Q: The target is [ribosomal protein bS18]-alanine N-acetyltransferase from Neptunicella marina: MSYANFLSCLSGKYFAFVAYQNEQLVGLYLAHQVLDELTLIEVGVAPEYRGKGYGKALMQHFEQQGVKRGAQQFWLEVRESNHIAIALYQSLDFSEIEIRKNYYPSENGHENAVVMSKFTF

The starting antibody Fv, with heavy (HC) and light (LC) chains each numbered sequentially: VH: QVQLQESGPGLVKPSQTLSLSCTVSGGSVSSGDYLWSWIRQYPGKGLEWIGYIFNSERTYYNPSLKSRITISQHTSENQFSLKLNSVTVADTAVYYCARIEASPGGTGSFDIWGQGTMVTVSS VL: QSVLTQPPSASGSPGQSVTISCTGTSSDVGSYNYVSWYQHHPGKAPKLIISEDGYRASGVPDRFSGSKSGNTASLTVSGLQAEDEAEYYCSSENIDGEIVFGGGTKLTVL

Backbone model:
């Protein structure tokens, strides 16, 4: 799986990578870095490529790129009900830090976010 | 290739604890890449999700069964297990183990299942 | 009773198409969750055939297709073959993070 850097130059604090297999889009992520803190803004696997471990690979690439860029703290937010995504992040040594109430829209109004982090020190 | 196989007693008496194991072959129960799950099918009826376990530490149970369920991983045997307390004839079903890949999309798709084991609760 | 509603049976002749429905509430089948479909031949392990409403699992023939509109997901099996005779189940992860299933549909190839 190959990765291409897609820079959005709106502030220069963002970076993004798109992953390809045989010239087909597999997935992408968008990251935001301030000093030594890196936040995962978006991550996704193209639907045709799910169930094949690419989600974990994208997260590993995100962390590797963050380390190259001096990140020591990694942050993300996820729906509280999304136990499957939380399991992935925990397998990569992210820990649940706090709950942000009513952060996401849902069919029943709003849903909480779980804030997760990982430290490299 | 990964395969899952259920094992346990086929007959359990009411009020006892049902204990089942699922053996993982061709892969590792402790890899951290999967949620390991139990599902059951009532005679002539649909399927019911029982719960799943991740990383030996995190369990998620069907709220309707939660007070009676324990799901555990057993890394040395490459297995995970189900205990269901205080069974009644209503717990008679085919019990399946299955897995879900941990992913950012969180899709809830069981990509590999065992063949199932019949458990009858009867006096 | 199953949380998702499927017809108990469906049938078709070889070469025809059959569509199986799976209906829930907006919390079970809607904009914030995905539907999966499983094929189950008696005596064998269930097999994932469709994930995320419409994406075929690896090795599944393209005559299987899935879709979702409103609170109803649909599995369509076109070009029916004898081996398609099986039980078919839908599932979703609802907005509370619970896995729910349909009651199953017995597909008969006439």

A: All structures and binding effects here are computed predictions, not experimental measurements.

Q: In the first round, does predicted binding get worse or better with HC p.Glu101Ser + HC p.Gly106Lys?

A: Much worse, most likely. In CDR-H3, HC Glu101 hydrogen-bonds to the target's Gly51–Gly53 backbone, which serine may be too short to reach, while HC Gly106 only grazes target Asn82 and Ile84. The variant cannot be placed reliably, so its contacts are unknown.

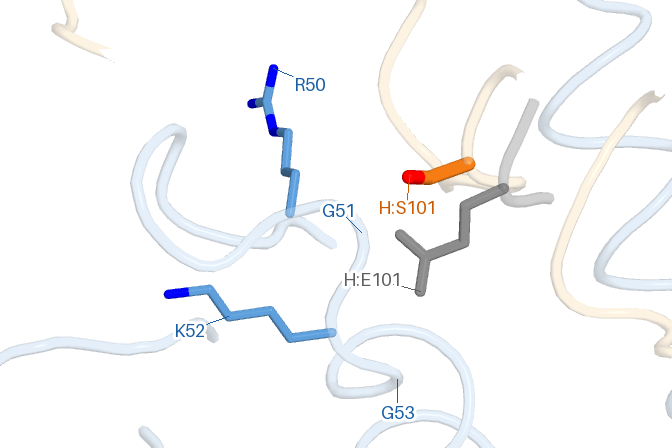
HC p.Glu101Ser by target Arg50–Gly53, with the old side chain gray, the new one orange and target residues blue. Only one of the repeated predictions is pictured each time, with dashes for its possible hydrogen bonds; the discussion ignores those that don't recur across predictions.

Q: Would HC p.Tyr60His + HC p.Gly105Asp bind better or worse than the starting design?

A: Far better, by prediction, making this the incumbent. HC Gly105 has no steady contact, whereas aspartate forms a salt bridge with target Arg50 and hydrogen-bonds to Val45's backbone, plausibly driving the gain. In CDR-H2, histidine rests against target His83 as tyrosine does. HC Asn55 also gains hydrogen bonds to target Ala87 and Gln90.

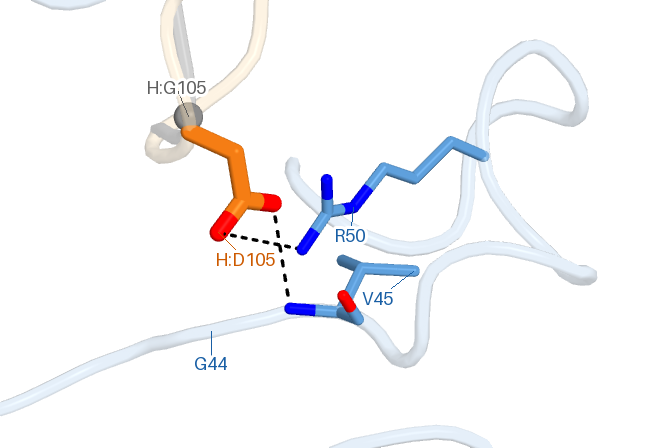
HC p.Gly105Asp by target Gly44, Val45 and Arg50.

Q: Evaluate the effect of HC p.Pro104Val + HC p.Thr107Ser on affinity.

A: Predicted affinity decreases. HC Pro104 nestles against target Val43, Gly55 and Leu88; valine trades Leu88 for Met59 and may leave the loop less rigid. HC residue 107 stays marginal either way.

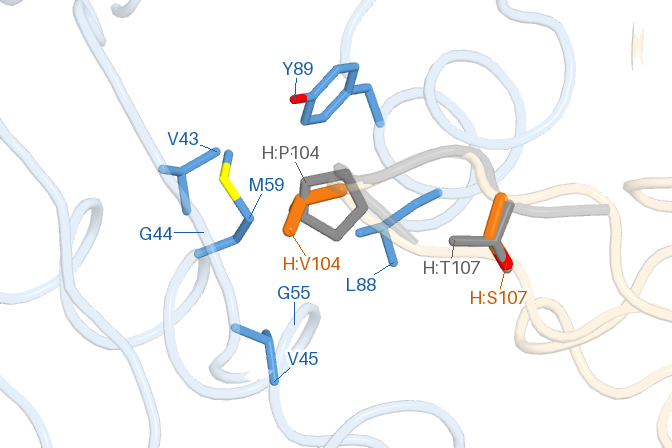
HC p.Pro104Val + HC p.Thr107Ser near target Val43, Gly55, Met59 and Leu88.

Q: Does binding get worse or better with HC p.Tyr52Phe + LC p.Glu93Tyr?

A: Better, most likely, and both swaps carry forward. In CDR-L3, LC Glu93 only brushes the target, but tyrosine lies against target Ile84 and hydrogen-bonds to the Ser81 and His83 backbone, suggesting a better fit. HC Phe52 retains tyrosine's contact with target His83, to which HC His60 now hydrogen-bonds.

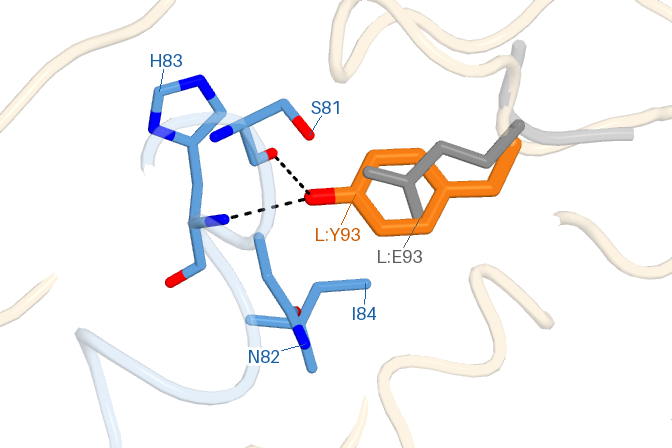
LC p.Glu93Tyr by target Ser81–Ile84.

Q: Would HC p.His60Tyr + LC p.Ser31Val bind better or worse than the incumbent?

A: Worse, in the model. Restoring tyrosine keeps contact with target His83 but loses the hydrogen bond, and HC Asn55 and HC Ser103 lose theirs too. LC residue 31 only skims target Glu107 either way, so the HC swap seems the likelier cause.

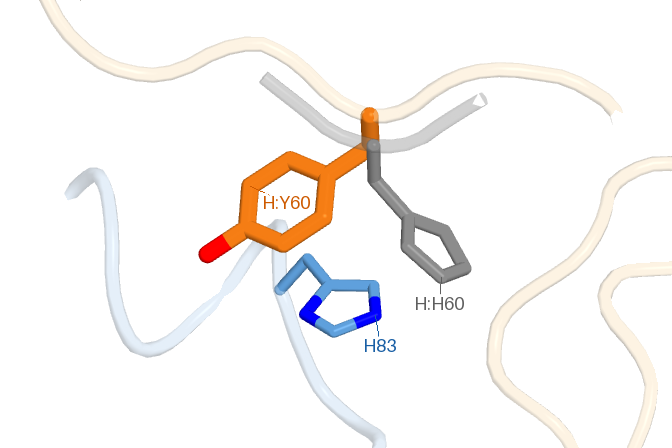
HC p.His60Tyr by target His83.

Q: How does HC p.Ser103Tyr + LC p.Gly97Ser affect affinity?

A: Predicted affinity drops sharply. HC Ser103 makes a backbone-to-backbone hydrogen bond with target Ala85; tyrosine loses it and leans on target Arg50, perhaps displacing the loop, since HC Asp105 also releases target Val45. LC Ser97 turns a faint contact into a hydrogen bond with target Ser81's backbone, without rescuing the pair.

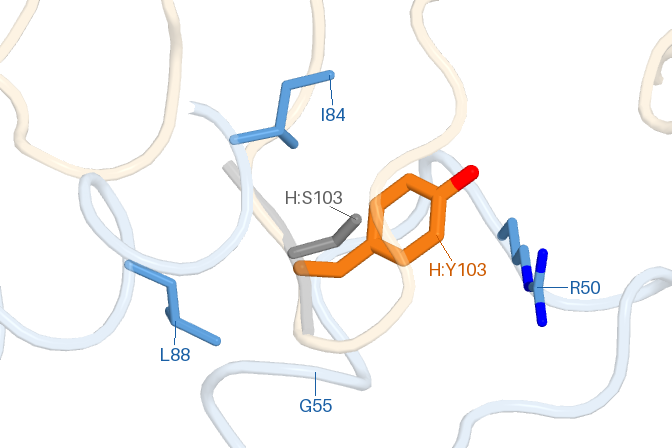
HC p.Ser103Tyr near target Arg50, Gly55, Ile84 and Leu88.

Q: Is binding worse or better with HC p.His60Thr + LC p.Tyr32His?

A: Worse, most likely. Threonine touches target His83 without hydrogen-bonding to it. In CDR-L1, LC Tyr32 spans target Pro105, Ser106 and Glu107, while the smaller histidine covers only Glu107. Either loss could matter.

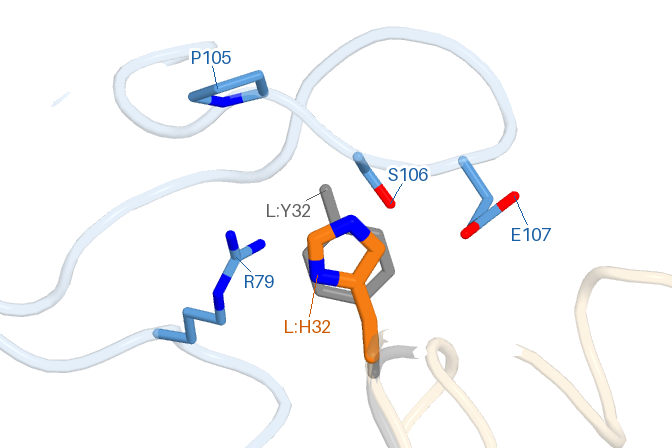
LC p.Tyr32His near target Arg79 and Pro105–Glu107.

Q: Would HC p.Gly32Leu + HC p.Asp105Tyr bind better or worse than the incumbent?

A: Worse, by prediction. In CDR-H1, leucine replaces glycine's backbone hydrogen bond to target Ser91 with simple packing. HC Tyr105 still touches target Arg50, and its hydrogen bond goes to Gly44's backbone instead of Val45's, but a neutral ring cannot supply the salt bridge.

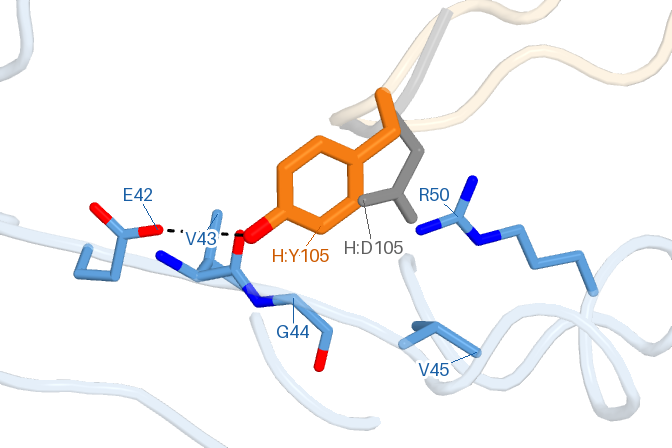
HC p.Asp105Tyr near target Gly44, Val45 and Arg50.

Q: Evaluate the effect of HC p.Ser103Arg + LC p.Ser31Leu.

A: Computed affinity falls steeply. HC Arg103 loses serine's bond to target Ala85 and brings positive charge close to target Arg50. Since tyrosine also fares badly here, bulk may matter alongside repulsion. LC Leu31, like serine, hardly meets target Glu107.

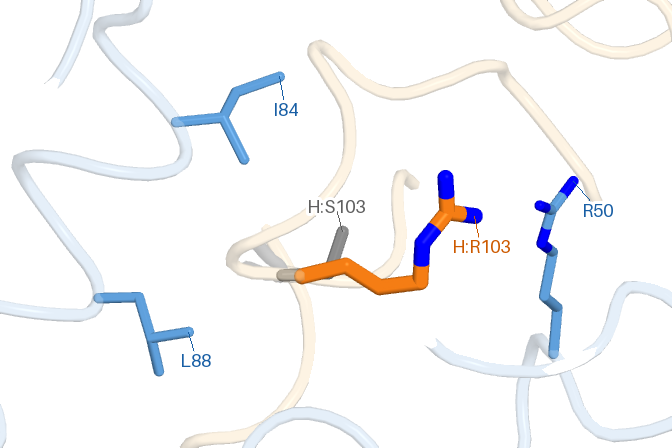
HC p.Ser103Arg near target Arg50, Ile84 and Leu88.

Q: Does binding get worse or better with HC p.His60Asn + HC p.Gly106Ile?

A: Most likely neither, so the incumbent stays. Asparagine preserves both the packing and the hydrogen bond with target His83, suggesting that the bond matters more than a ring. HC Ile106, like glycine, makes only glancing contact.

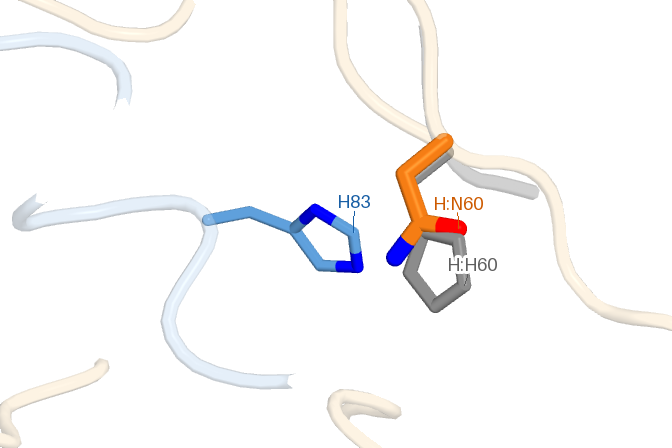
HC p.His60Asn by target His83.

Q: Would HC p.Gly106Asp + LC p.Gly97Leu bind better or worse than the incumbent?

A: Far worse, in the model. Both glycines scarcely reach the target; HC Asp106 now presses on target Asn82 and LC Leu97 on target Ser81, while HC His60 loses its hydrogen bond. Since isoleucine seems tolerated at HC 106, size alone there is an unlikely explanation; charge there or crowding at LC 97 could be responsible.

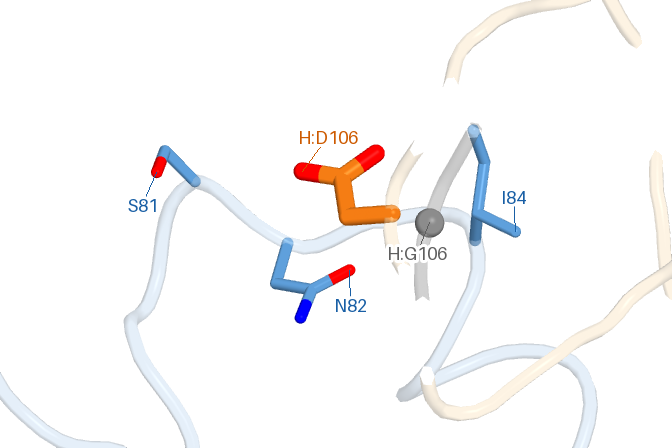
HC p.Gly106Asp near target Ser81, Asn82 and Ile84.

Q: What does HC p.Gly32Pro + LC p.Tyr55Phe do to affinity?

A: Predicted affinity decreases. Proline touches target Ser91 but loses glycine's backbone hydrogen bond, the more visible cost. In CDR-L2, phenylalanine retains tyrosine's packing against target Pro47 and Glu48.

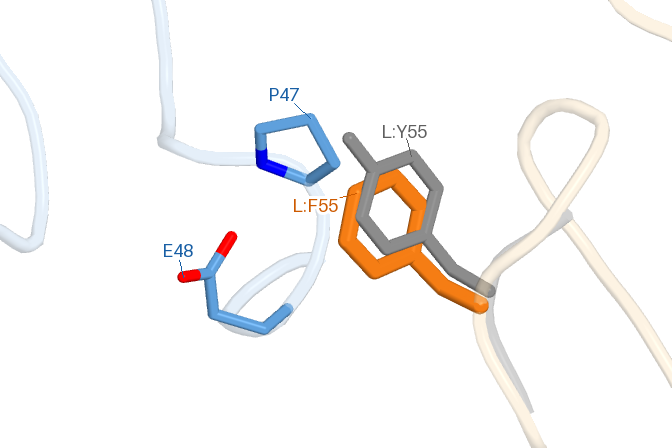
LC p.Tyr55Phe by target Pro47 and Glu48.

Q: Is binding worse or better with HC p.Glu101Lys + LC p.Tyr93Glu?

A: Much worse, most likely. Lysine touches target Gly51 and Lys52 but, unlike glutamate, cannot accept hydrogen bonds from that loop's backbone. Reverting LC 93 also gives up tyrosine's hydrogen bonds and its packing on target Ile84.

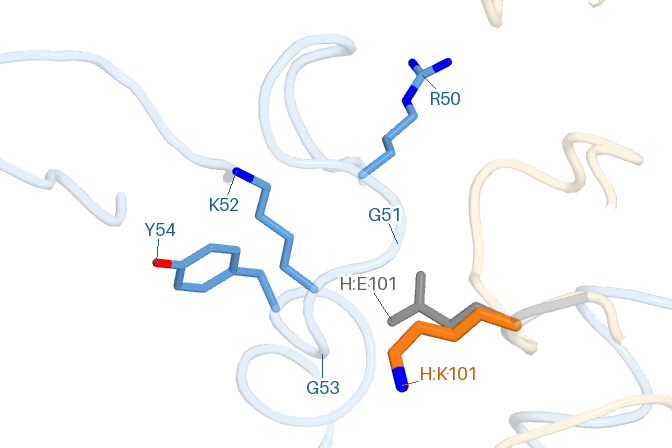
HC p.Glu101Lys near target Arg50–Tyr54.

Q: Would HC p.Gly32Asn + HC p.Asp105Phe bind better or worse than the incumbent?

A: Far worse, by prediction. Asparagine also keeps only packing with target Ser91. Phenylalanine lies against target Gly44 and Arg50 with neither aspartate's salt bridge nor any hydrogen bond, which may explain why this pair fares worse than the one containing HC Tyr105.

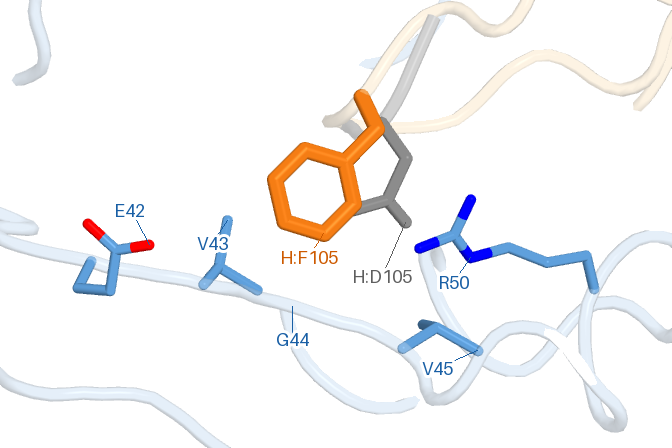
HC p.Asp105Phe near target Gly44, Val45 and Arg50.

Q: Evaluate the effect of HC p.Glu101Asp + LC p.Ile95Lys.

A: Predicted affinity drops sharply. Aspartate keeps the charge and touches target Gly51 but loses the backbone hydrogen bonds, suggesting that reach matters. LC Lys95 keeps its backbone bond to target Ser81 but loses isoleucine's packing against target Glu107 and Asn108.

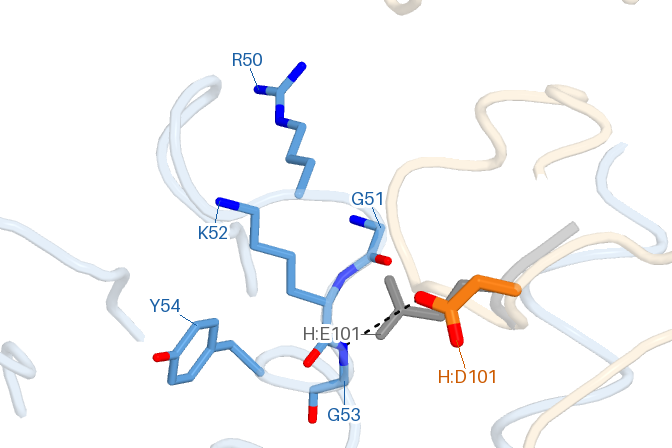
HC p.Glu101Asp near target Arg50–Tyr54.

Q: Which design comes out best overall?

A: The round-four design, carrying HC p.Tyr52Phe + HC p.Tyr60His + HC p.Gly105Asp + LC p.Glu93Tyr. It is predicted to bind far better than the start, with a confidently modelled interface: VH: QVQLQESGPGLVKPSQTLSLSCTVSGGSVSSGDYLWSWIRQYPGKGLEWIGFIFNSERTHYNPSLKSRITISQHTSENQFSLKLNSVTVADTAVYYCARIEASPDGTGSFDIWGQGTMVTVSS VL: QSVLTQPPSASGSPGQSVTISCTGTSSDVGSYNYVSWYQHHPGKAPKLIISEDGYRASGVPDRFSGSKSGNTASLTVSGLQAEDEAEYYCSSYNIDGEIVFGGGTKLTVL

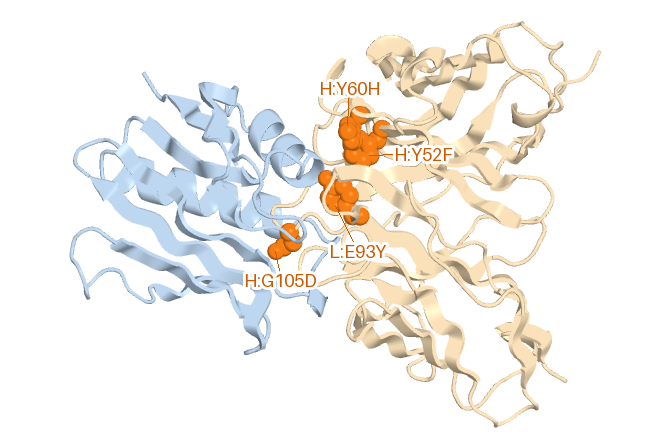
The final complex, with the target pale blue, the binder pale orange and side chains differing from the start as orange spheres.

Q: What does this target want from a binder?

A: Every swap is paired, so individual roles are inferred. In CDR-H3, the predictions favor glutamate at HC 101 to reach the target's Gly51–Gly53 backbone, small serine at HC 103, proline at HC 104 against target Val43 and Leu88, and aspartate at HC 105 to pair with target Arg50.

Around target His83 and Ile84, they favor an aromatic ring at HC 52, histidine or asparagine at HC 60, and tyrosine at LC 93. LC Tyr32 and LC Ile95 cover the target's Pro105–Asn108 stretch, and HC Gly32 keeps its backbone bond to target Ser91. Salt bridges from HC Asp33, HC Arg58 and LC Glu52 to target Lys56, Glu96 and Arg50, respectively, persist but go untested.

The predictions disfavor bulk at HC 103, positive charge facing target Arg50, charge at HC 106, replacing LC Gly97, and trading a hydrogen bond or salt bridge for packing alone.